Target, a Streptomyces 2-oxo-4-hydroxy-4-carboxy-5-ureidoimidazoline decarboxylase: MARFNALSPEAAQAALMQCCGSRRWAHRVSTHRPYPDLGTLIAAADEASYDLSQADLTEALAAECSEELGHGASYAALLALDAAHAEYERKFGHAFVICLDGHPPEERVAHLLAAIRRRMGHEEDEERSISADELRRVAQARLCDLTHWLTSADGLSGAETGLFAPVG

Starting minibinder, 81 residues: SMRRMMRRMFKYFVRRAARDHGLSEEEVEEYMRADGDPAGMARALLRLFDRFPELREQYSDLYPIMMPGFREMAEEEARRR

Predicted starting complex, target first:
Amino acid sequence: MARFNALSPEAAQAALMQCCGSRRWAHRVSTHRPYPDLGTLIAAADEASYDLSQADLTEALAAECSEELGHGASYAALLALDAAHAEYERKFGHAFVICLDGHPPEERVAHLLAAIRRRMGHEEDEERSISADELRRVAQARLCDLTHWLTSADGLSGAETGLFAPVG
Amino acid sequence: SMRRMMRRMFKYFVRRAARDHGLSEEEVEEYMRADGDPAGMARALLRLFDRFPELREQYSDLYPIMMPGFREMAEEEARRR
């Protein structure tokens, strides 16, 4: 947590935008630093997600791209995914957003295909609400990844010049 | 996981250099070949920040944080032989 709290506003904004593509969301999470722990940070990020305006949500959804699941997927499954994503994007005007972290890697392709098919049948307002909820979950997962990375850097303090130093 | 965030930040800086500092699309593709390779990403970022020191200065607080994580991942791959 200390490293996240100590980031400059520019660095914090850049990192938080990788979690959720709303500038207002990233700014709000950044400006409420410092956070005492990960749980407090996650709670603040959730509040910020629930407070997104429709314009903020449009901005955040426009920043998303379809999840790539090339590992272990058959050629036929990849073709089906490409077709399903294209159809979804034509209907709803944004990428298909889903948090897959609750599923084992071997189940993700089938789950993704089933979820796209199911959600294709929704009205625009219903699908927008579901997309907002999935975006909140994805942002939370990415924020955990970010803080985990920053915590690992704390454990590696002073190792910057070793293996990665250029020779010559 | 942590790897996903590291890859997102790597791609962010390469794209930022293209947008603001004149890195060509050919060069962007060259840098992007390191995506998913922790040692390669670390070396590519060192080259990028050496080439564009104003970018390194702007993100001087992130630079010391990012590089140890890439090093740890590269060391883990080397141990796995």

The site was mostly helical. One stretch of the target ran from Arg3 to Cys19, and another included Arg142, Asp145, His148 and Trp149, with Asp101 in a nearby loop. The binder approached with its first and fourth helices. Nothing here was measured: all structures and effects were predicted. Each variant was compared with the parent sequence, the best design up to that point, and every mutation was in the binder.

## Variant 1: position 39

With serine in place of Ala39, predicted binding stayed about level. Neither side chain at this third-helix position kept in touch with the target, so the added hydroxyl presumably had little to offer. The starting design remained the parent sequence.

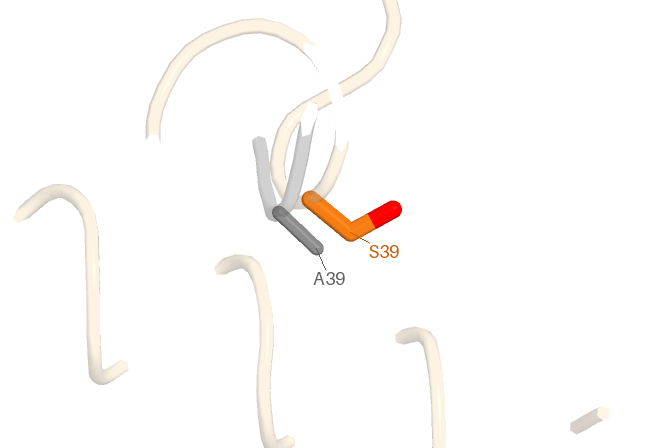
Serine in place of Ala39, with the old side chain gray and overlaid on the new pose, the new one orange, and no target residue (blue in later close-ups) near enough to draw. Dashes in these pictures mark polar contacts in a single prediction; the text counts only contacts that most of the models share.

## Variant 2: position 1

Once tyrosine stood in place of Ser1, expected affinity was lower. The terminal serine had hydrogen-bonded through its backbone to the target's Asp145. Tyrosine has the same backbone, so its bulk may have been the difficulty, but the variant could not be placed reliably enough to tell. It was dropped.

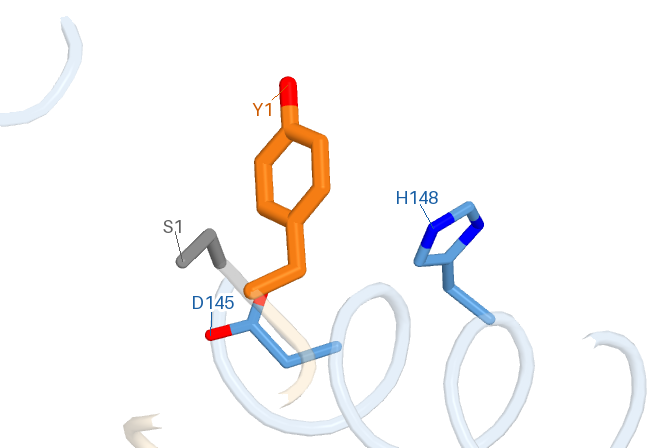
Tyrosine in place of Ser1, with target Asp145 and His148.

## Variant 3: positions 59 and 62

Asparagine in place of Tyr59, with valine in place of Leu62, gave a weaker predicted binder. In the fourth helix, Tyr59 had covered the target's Ala11 and Ala14, and Leu62 its Leu7 and Ala11. Smaller side chains might leave that nonpolar patch exposed, although the new binding arrangement was uncertain and neither mutation could be singled out. Neither was kept.

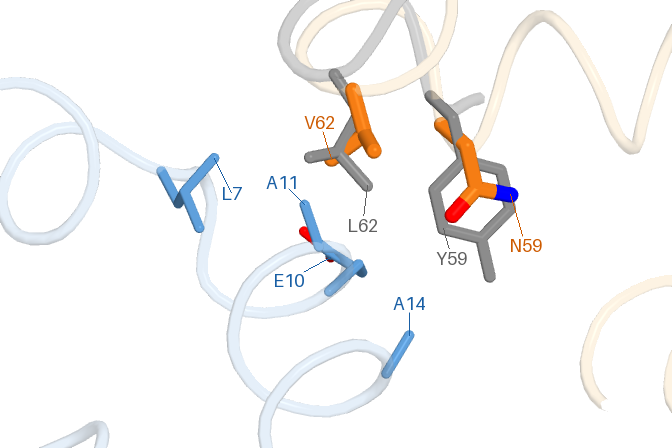
Asparagine in place of Tyr59 and valine in place of Leu62, with target Leu7, Glu10, Ala11 and Ala14.

## Variant 4: positions 9 and 59

The variant with glutamine in place of Met9 and phenylalanine in place of Tyr59 was predicted to bind less avidly than the parent sequence. Met9, in the first helix, had lain against the target's Ala15, Gln18 and Trp149. A polar amide might suit that space poorly, or the tyrosine hydroxyl might have mattered. No dependable model of the complex emerged, and the pair was set aside.

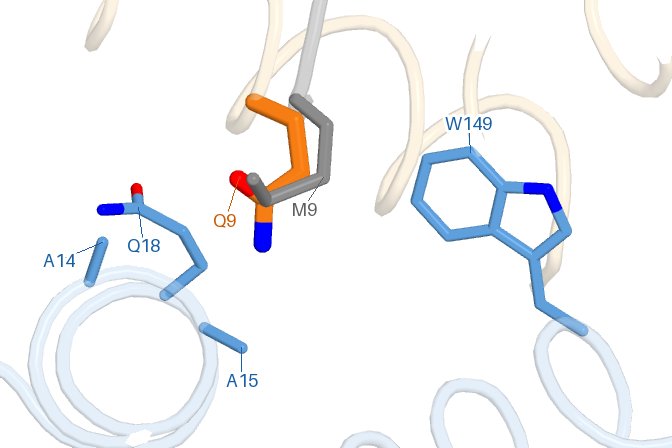
Glutamine in place of Met9, with target Ala14, Ala15, Gln18 and Trp149.

## Variant 5: positions 12 and 71

With tryptophan in place of Tyr12 and glycine in place of Arg71, the modelled interaction kept roughly its former strength. The binder settled differently, and the larger ring reached the target's Gln18 as well as Ala14. Arg71 had had no lasting partner, and glycine only grazed target Leu163. The wider contact brought no evident net benefit, and the parent sequence stood.

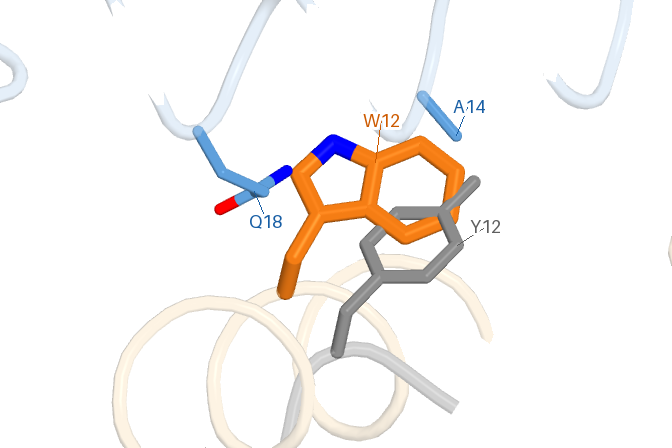
Tryptophan in place of Tyr12, with target Ala14 and Gln18.

## Variant 6: position 66

With leucine in place of Met66, predicted binding rose sharply. Both side chains rested against the target's Trp149, but the binder repositioned. Its Leu62 and Ile65 now met that tryptophan too, Ile65 adding a backbone hydrogen bond, while Met5 lost touch with it and Ile65 left target Leu150. Leucine, branched and less flexible than methionine, probably seated the fourth helix more snugly around the indole ring. This variant became the parent sequence.

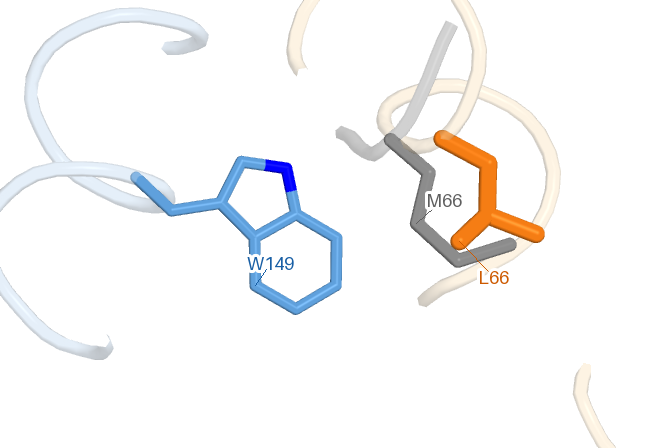
Leucine in place of Met66, with target Trp149.

## Variant 7: position 69

Once threonine stood in place of Gly69, expected affinity was much lower. Glycine had only brushed the target's Trp149, whereas threonine pressed against it and hydrogen-bonded to it. However, the backbone bond from binder Ile65 to Trp149 disappeared. The new side chain may have crowded a spot that needed to stay open, so glycine was retained.

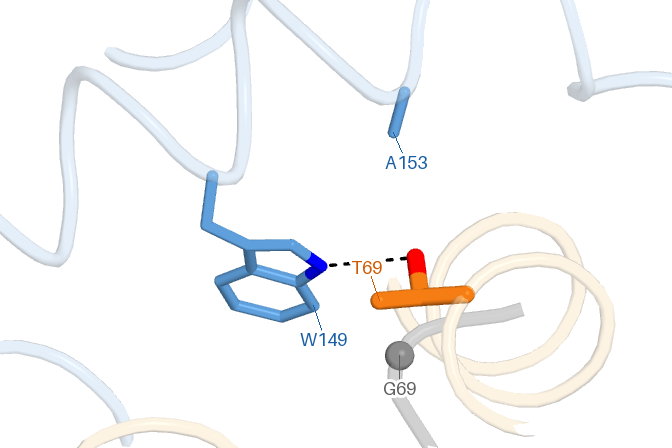
Threonine in place of Gly69, with target Trp149 and Ala153.

## Variant 8: positions 5 and 65

Leucine in place of both Met5 and Ile65 gave a predicted binder about as effective as the parent sequence. Leu65 reproduced isoleucine's contacts with the target's Arg3, Trp149 and Ala153. Leu5 kept target Asp145 and gained Trp149, but gave up Gln18, Arg142 and Leu146. Both mutations could have been neutral, or their effects could have cancelled. The pair was not adopted.

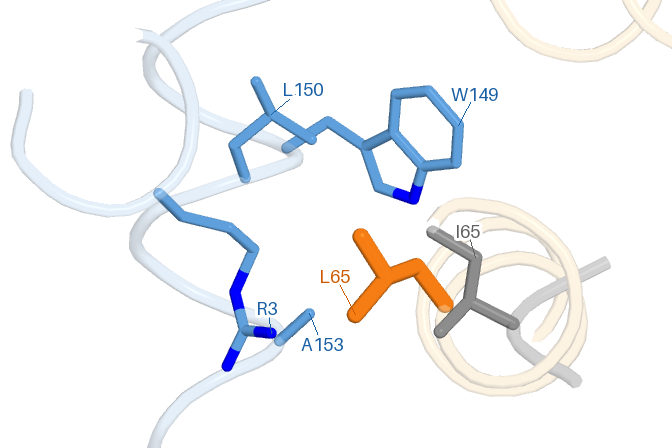
Leucine in place of Ile65, with target Arg3, Trp149, Leu150 and Ala153.

## Variant 9: positions 2 and 59

The variant with glutamine in place of Met2 and asparagine in place of Tyr59 was predicted to bind far less avidly. Gln2 preserved contact with the target's His148 and Trp149 and added a hydrogen bond to the histidine. Asn59, however, lost the tyrosine's hold on target Glu10, Ala11 and Ala14, and new contacts elsewhere with target Phe164 did not compensate. Removing the ring was a plausible but unproven cause, and both mutations were discarded.

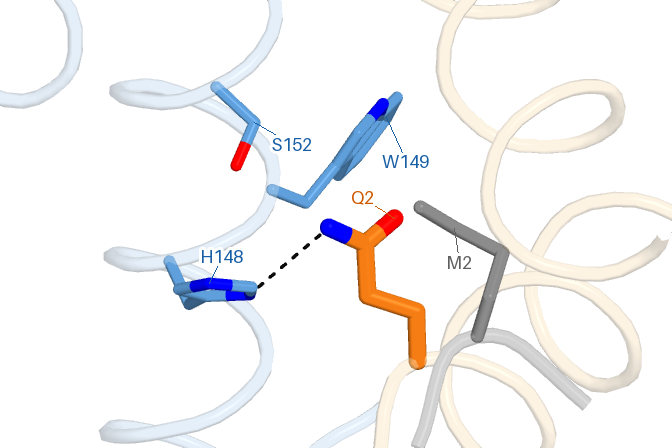
Glutamine in place of Met2, with target His148, Trp149 and Ser152.

## Variant 10: positions 1 and 59

With asparagine in place of Ser1 and arginine in place of Tyr59, the modelled interaction lost much of its strength. Asn1 kept the backbone bond to the target's Asp145, but Arg59 found no stable partner. The binder moved, and its Ile65 lost the hydrogen bond to target Trp149. A flexible, charged chain seemed a poor substitute for a ring lying over alanines, though its effect was not isolated. The parent sequence was unchanged.

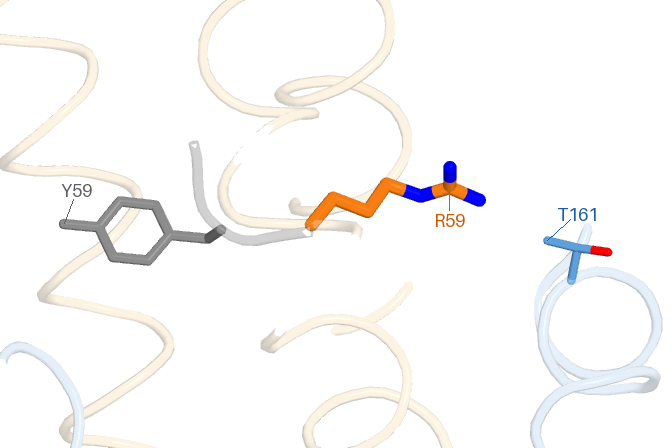
Arginine in place of Tyr59, with the old binder overlaid on the new pose and target Thr161 shown.

## Variant 11: positions 2 and 58

With isoleucine in place of Met2 and lysine in place of Gln58, predicted binding went up. Ile2 kept methionine's contacts with the target's His148 and Trp149. Lys58 lay against target Glu10, which glutamine had scarcely reached, and their opposite charges may have helped, although no salt bridge appeared. The gain came despite binder Ser1 losing its bond to target Asp145 and binder Leu62 leaving target Leu7. Both mutations were carried forward, their separate contributions unknown.

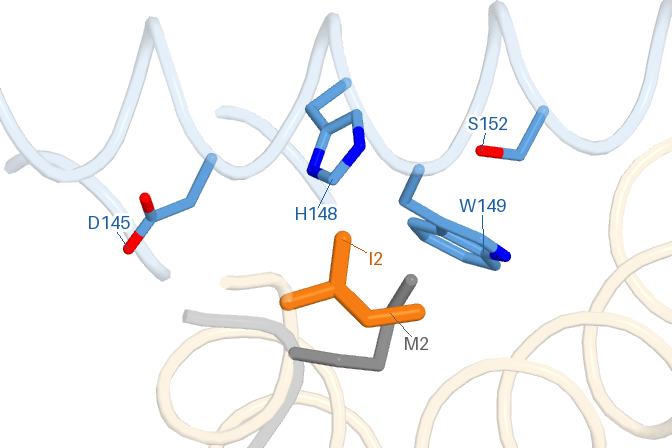
Isoleucine in place of Met2, with target Asp145, His148, Trp149 and Ser152.

## Variant 12: positions 9 and 77

Once phenylalanine stood in place of Met9 and aspartate in place of Glu77, expected affinity was far lower. Phe9 still met the target's Ala15 and Gln18 but missed Trp149. The binder was displaced, and its Arg4 traded salt bridges with target Asp101 and Asp145 for one with Glu67. Position 77 stayed clear of the target, so a poor fit of the rigid ring was the likelier explanation. Neither mutation was kept.

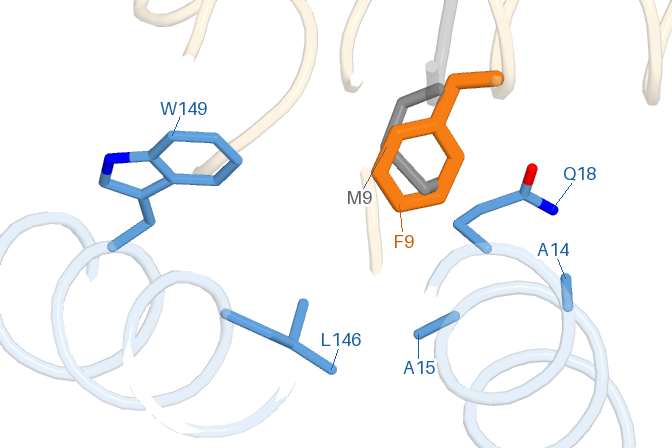
Phenylalanine in place of Met9, with target Ala14, Ala15, Gln18, Leu146 and Trp149.

## Variant 13: position 5

Leucine in place of Met5, this time alone, gave a much weaker predicted binder. Leucine touched the target's Leu146 and Trp149 but lost Gln18, Arg142 and Asp145, and binder Ile2, Met9 and Tyr59 each lost a contact as well. Methionine's longer reach apparently mattered here, and it was retained. Since leucine had been tolerated in variant 8, its cost seemed to depend on the surrounding sequence.

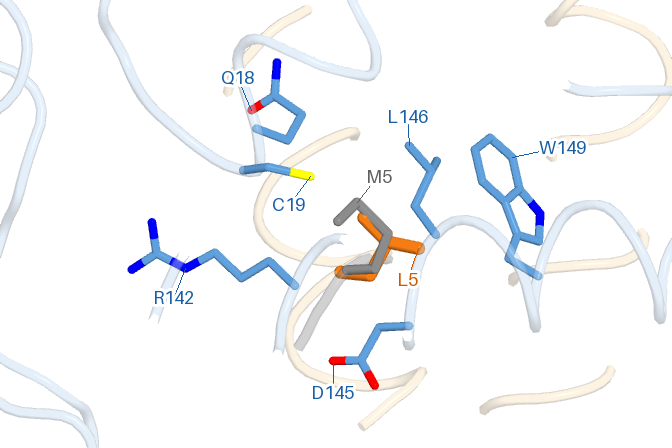
Leucine in place of Met5, with target Gln18, Cys19, Arg142, Asp145, Leu146 and Trp149.

## Variant 14: positions 8 and 62

The variant with alanine in place of Arg8 and valine in place of Leu62 was predicted to bind much less avidly. Arg8 had hydrogen-bonded to the backbone of the target's Gln18 and formed a salt bridge with its Glu67, despite lying near the positive target Arg142. Alanine merely touched Gln18. Val62 kept target Ala11 but no longer reached Trp149. Either shortening could have been costly, and both were rejected.

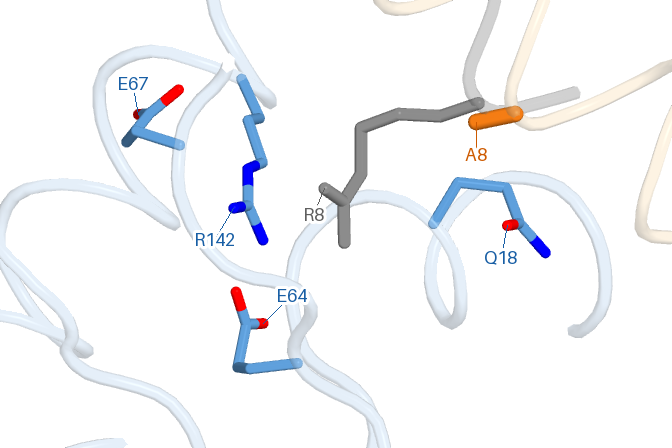
Alanine in place of Arg8, with target Gln18, Glu64, Glu67 and Arg142.

## Variant 15: position 4

With serine in place of Arg4, the modelled interaction lost strength. Arginine had formed salt bridges with the target's Asp101 and Asp145, while the short, neutral serine engaged neither. Binder Ser1 regained its bond to Asp145, but that apparently could not replace the charge pairing. Arginine stayed.

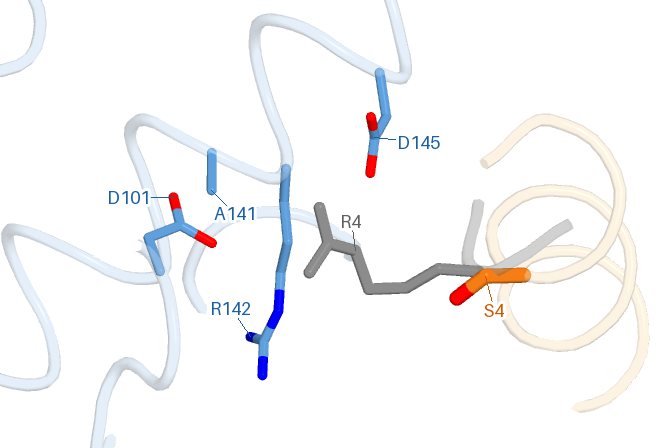
Serine in place of Arg4, with target Asp101, Ala141, Arg142 and Asp145.

## Variant 16: positions 1 and 8

With phenylalanine in place of Ser1 and lysine in place of Arg8, predicted binding fell steeply. Ser1 had been only marginally in contact, whereas Arg8 had linked the target's Gln18 and Glu67. Lysine keeps the charge but lacks arginine's broad hydrogen-bonding group, and the terminal ring may also have interfered. The binder's placement was too uncertain to decide, and the pair was dropped.

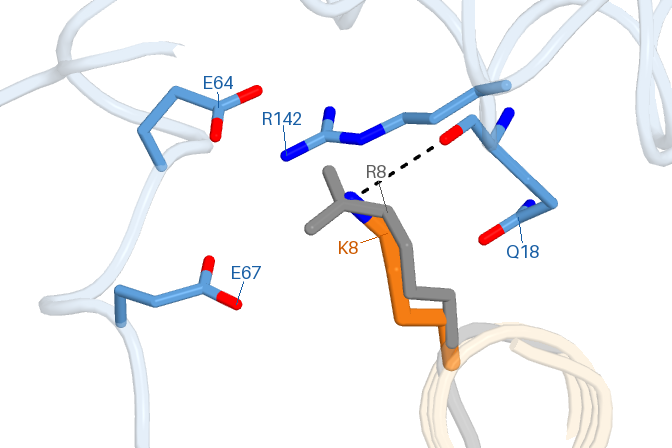
Lysine in place of Arg8, with target Gln18, Glu64, Glu67 and Arg142.

## Variant 17: positions 65 and 68

Once leucine stood in place of Ile65 and glutamine in place of Pro68, expected affinity was higher. Leu65 kept the target's Arg3 and Trp149, including the backbone bond, and exchanged Ala153 for Leu150. Gln68 met target Leu156, as proline had. These similar contacts explained little, but both new residues favor helices more than the old ones and may have steadied the fourth helix. The pair entered the parent sequence.

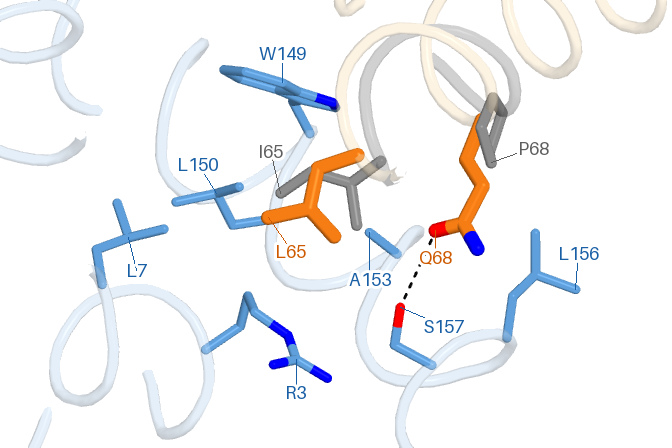
Leucine in place of Ile65 and glutamine in place of Pro68, with target Arg3, Trp149, Leu150, Ala153 and Leu156.

## Variant 18: position 62

Glutamine in place of Leu62 gave a weaker predicted binder. It stayed beside the target's Ala11 and hydrogen-bonded to that residue's backbone, but lost Trp149. Nonpolar contact with the tryptophan seemed to be worth more than the new bond, so leucine was retained.

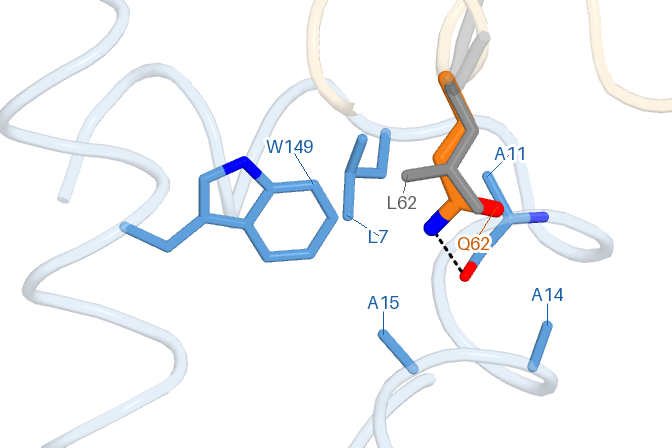
Glutamine in place of Leu62, with target Leu7, Ala11, Ala14, Ala15 and Trp149.

## What the predictions favored

The best design was variant 17, which carried Ile2, Lys58, Leu65, Leu66 and Gln68. It had a confidently modelled interface and was predicted to bind far better than the starting design.

Final sequence: SIRRMMRRMFKYFVRRAARDHGLSEEEVEEYMRADGDPAGMARALLRLFDRFPELREKYSDLYPLLMQGFREMAEEEARRR

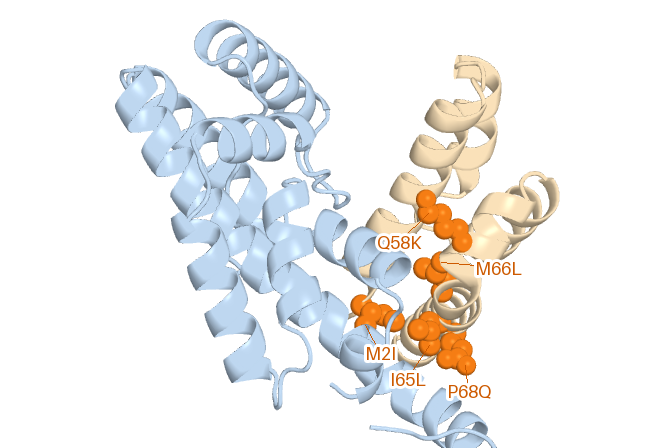
The whole final complex, with the target pale blue, the binder pale orange and the side chains that differ from the start as orange spheres.

Above all, the predictions favored surrounding the target's Trp149 with aliphatic side chains, supplied by binder positions 2, 5, 6, 9, 62, 65 and 66. Leucine at 66 gave the only large gain. Flexible methionines suited 5 and 9, leucine suited 62, and glycine at 69 appeared to leave room for the backbone bond from 65. Ile2 with Lys58, and Leu65 with Gln68, were supported only as pairs.

Around this core, the predictions favored binder Arg4 facing target Asp101 and Asp145, binder Arg8 beside target Gln18, and binder Tyr59 over target Glu10 and Ala11, although positions 8 and 59 were never changed alone. They argued against an aromatic ring at binder position 1 or 9, a shorter side chain at 4, 8 or 62, and adding a hydrogen bond at the expense of the close fit around the target's Trp149.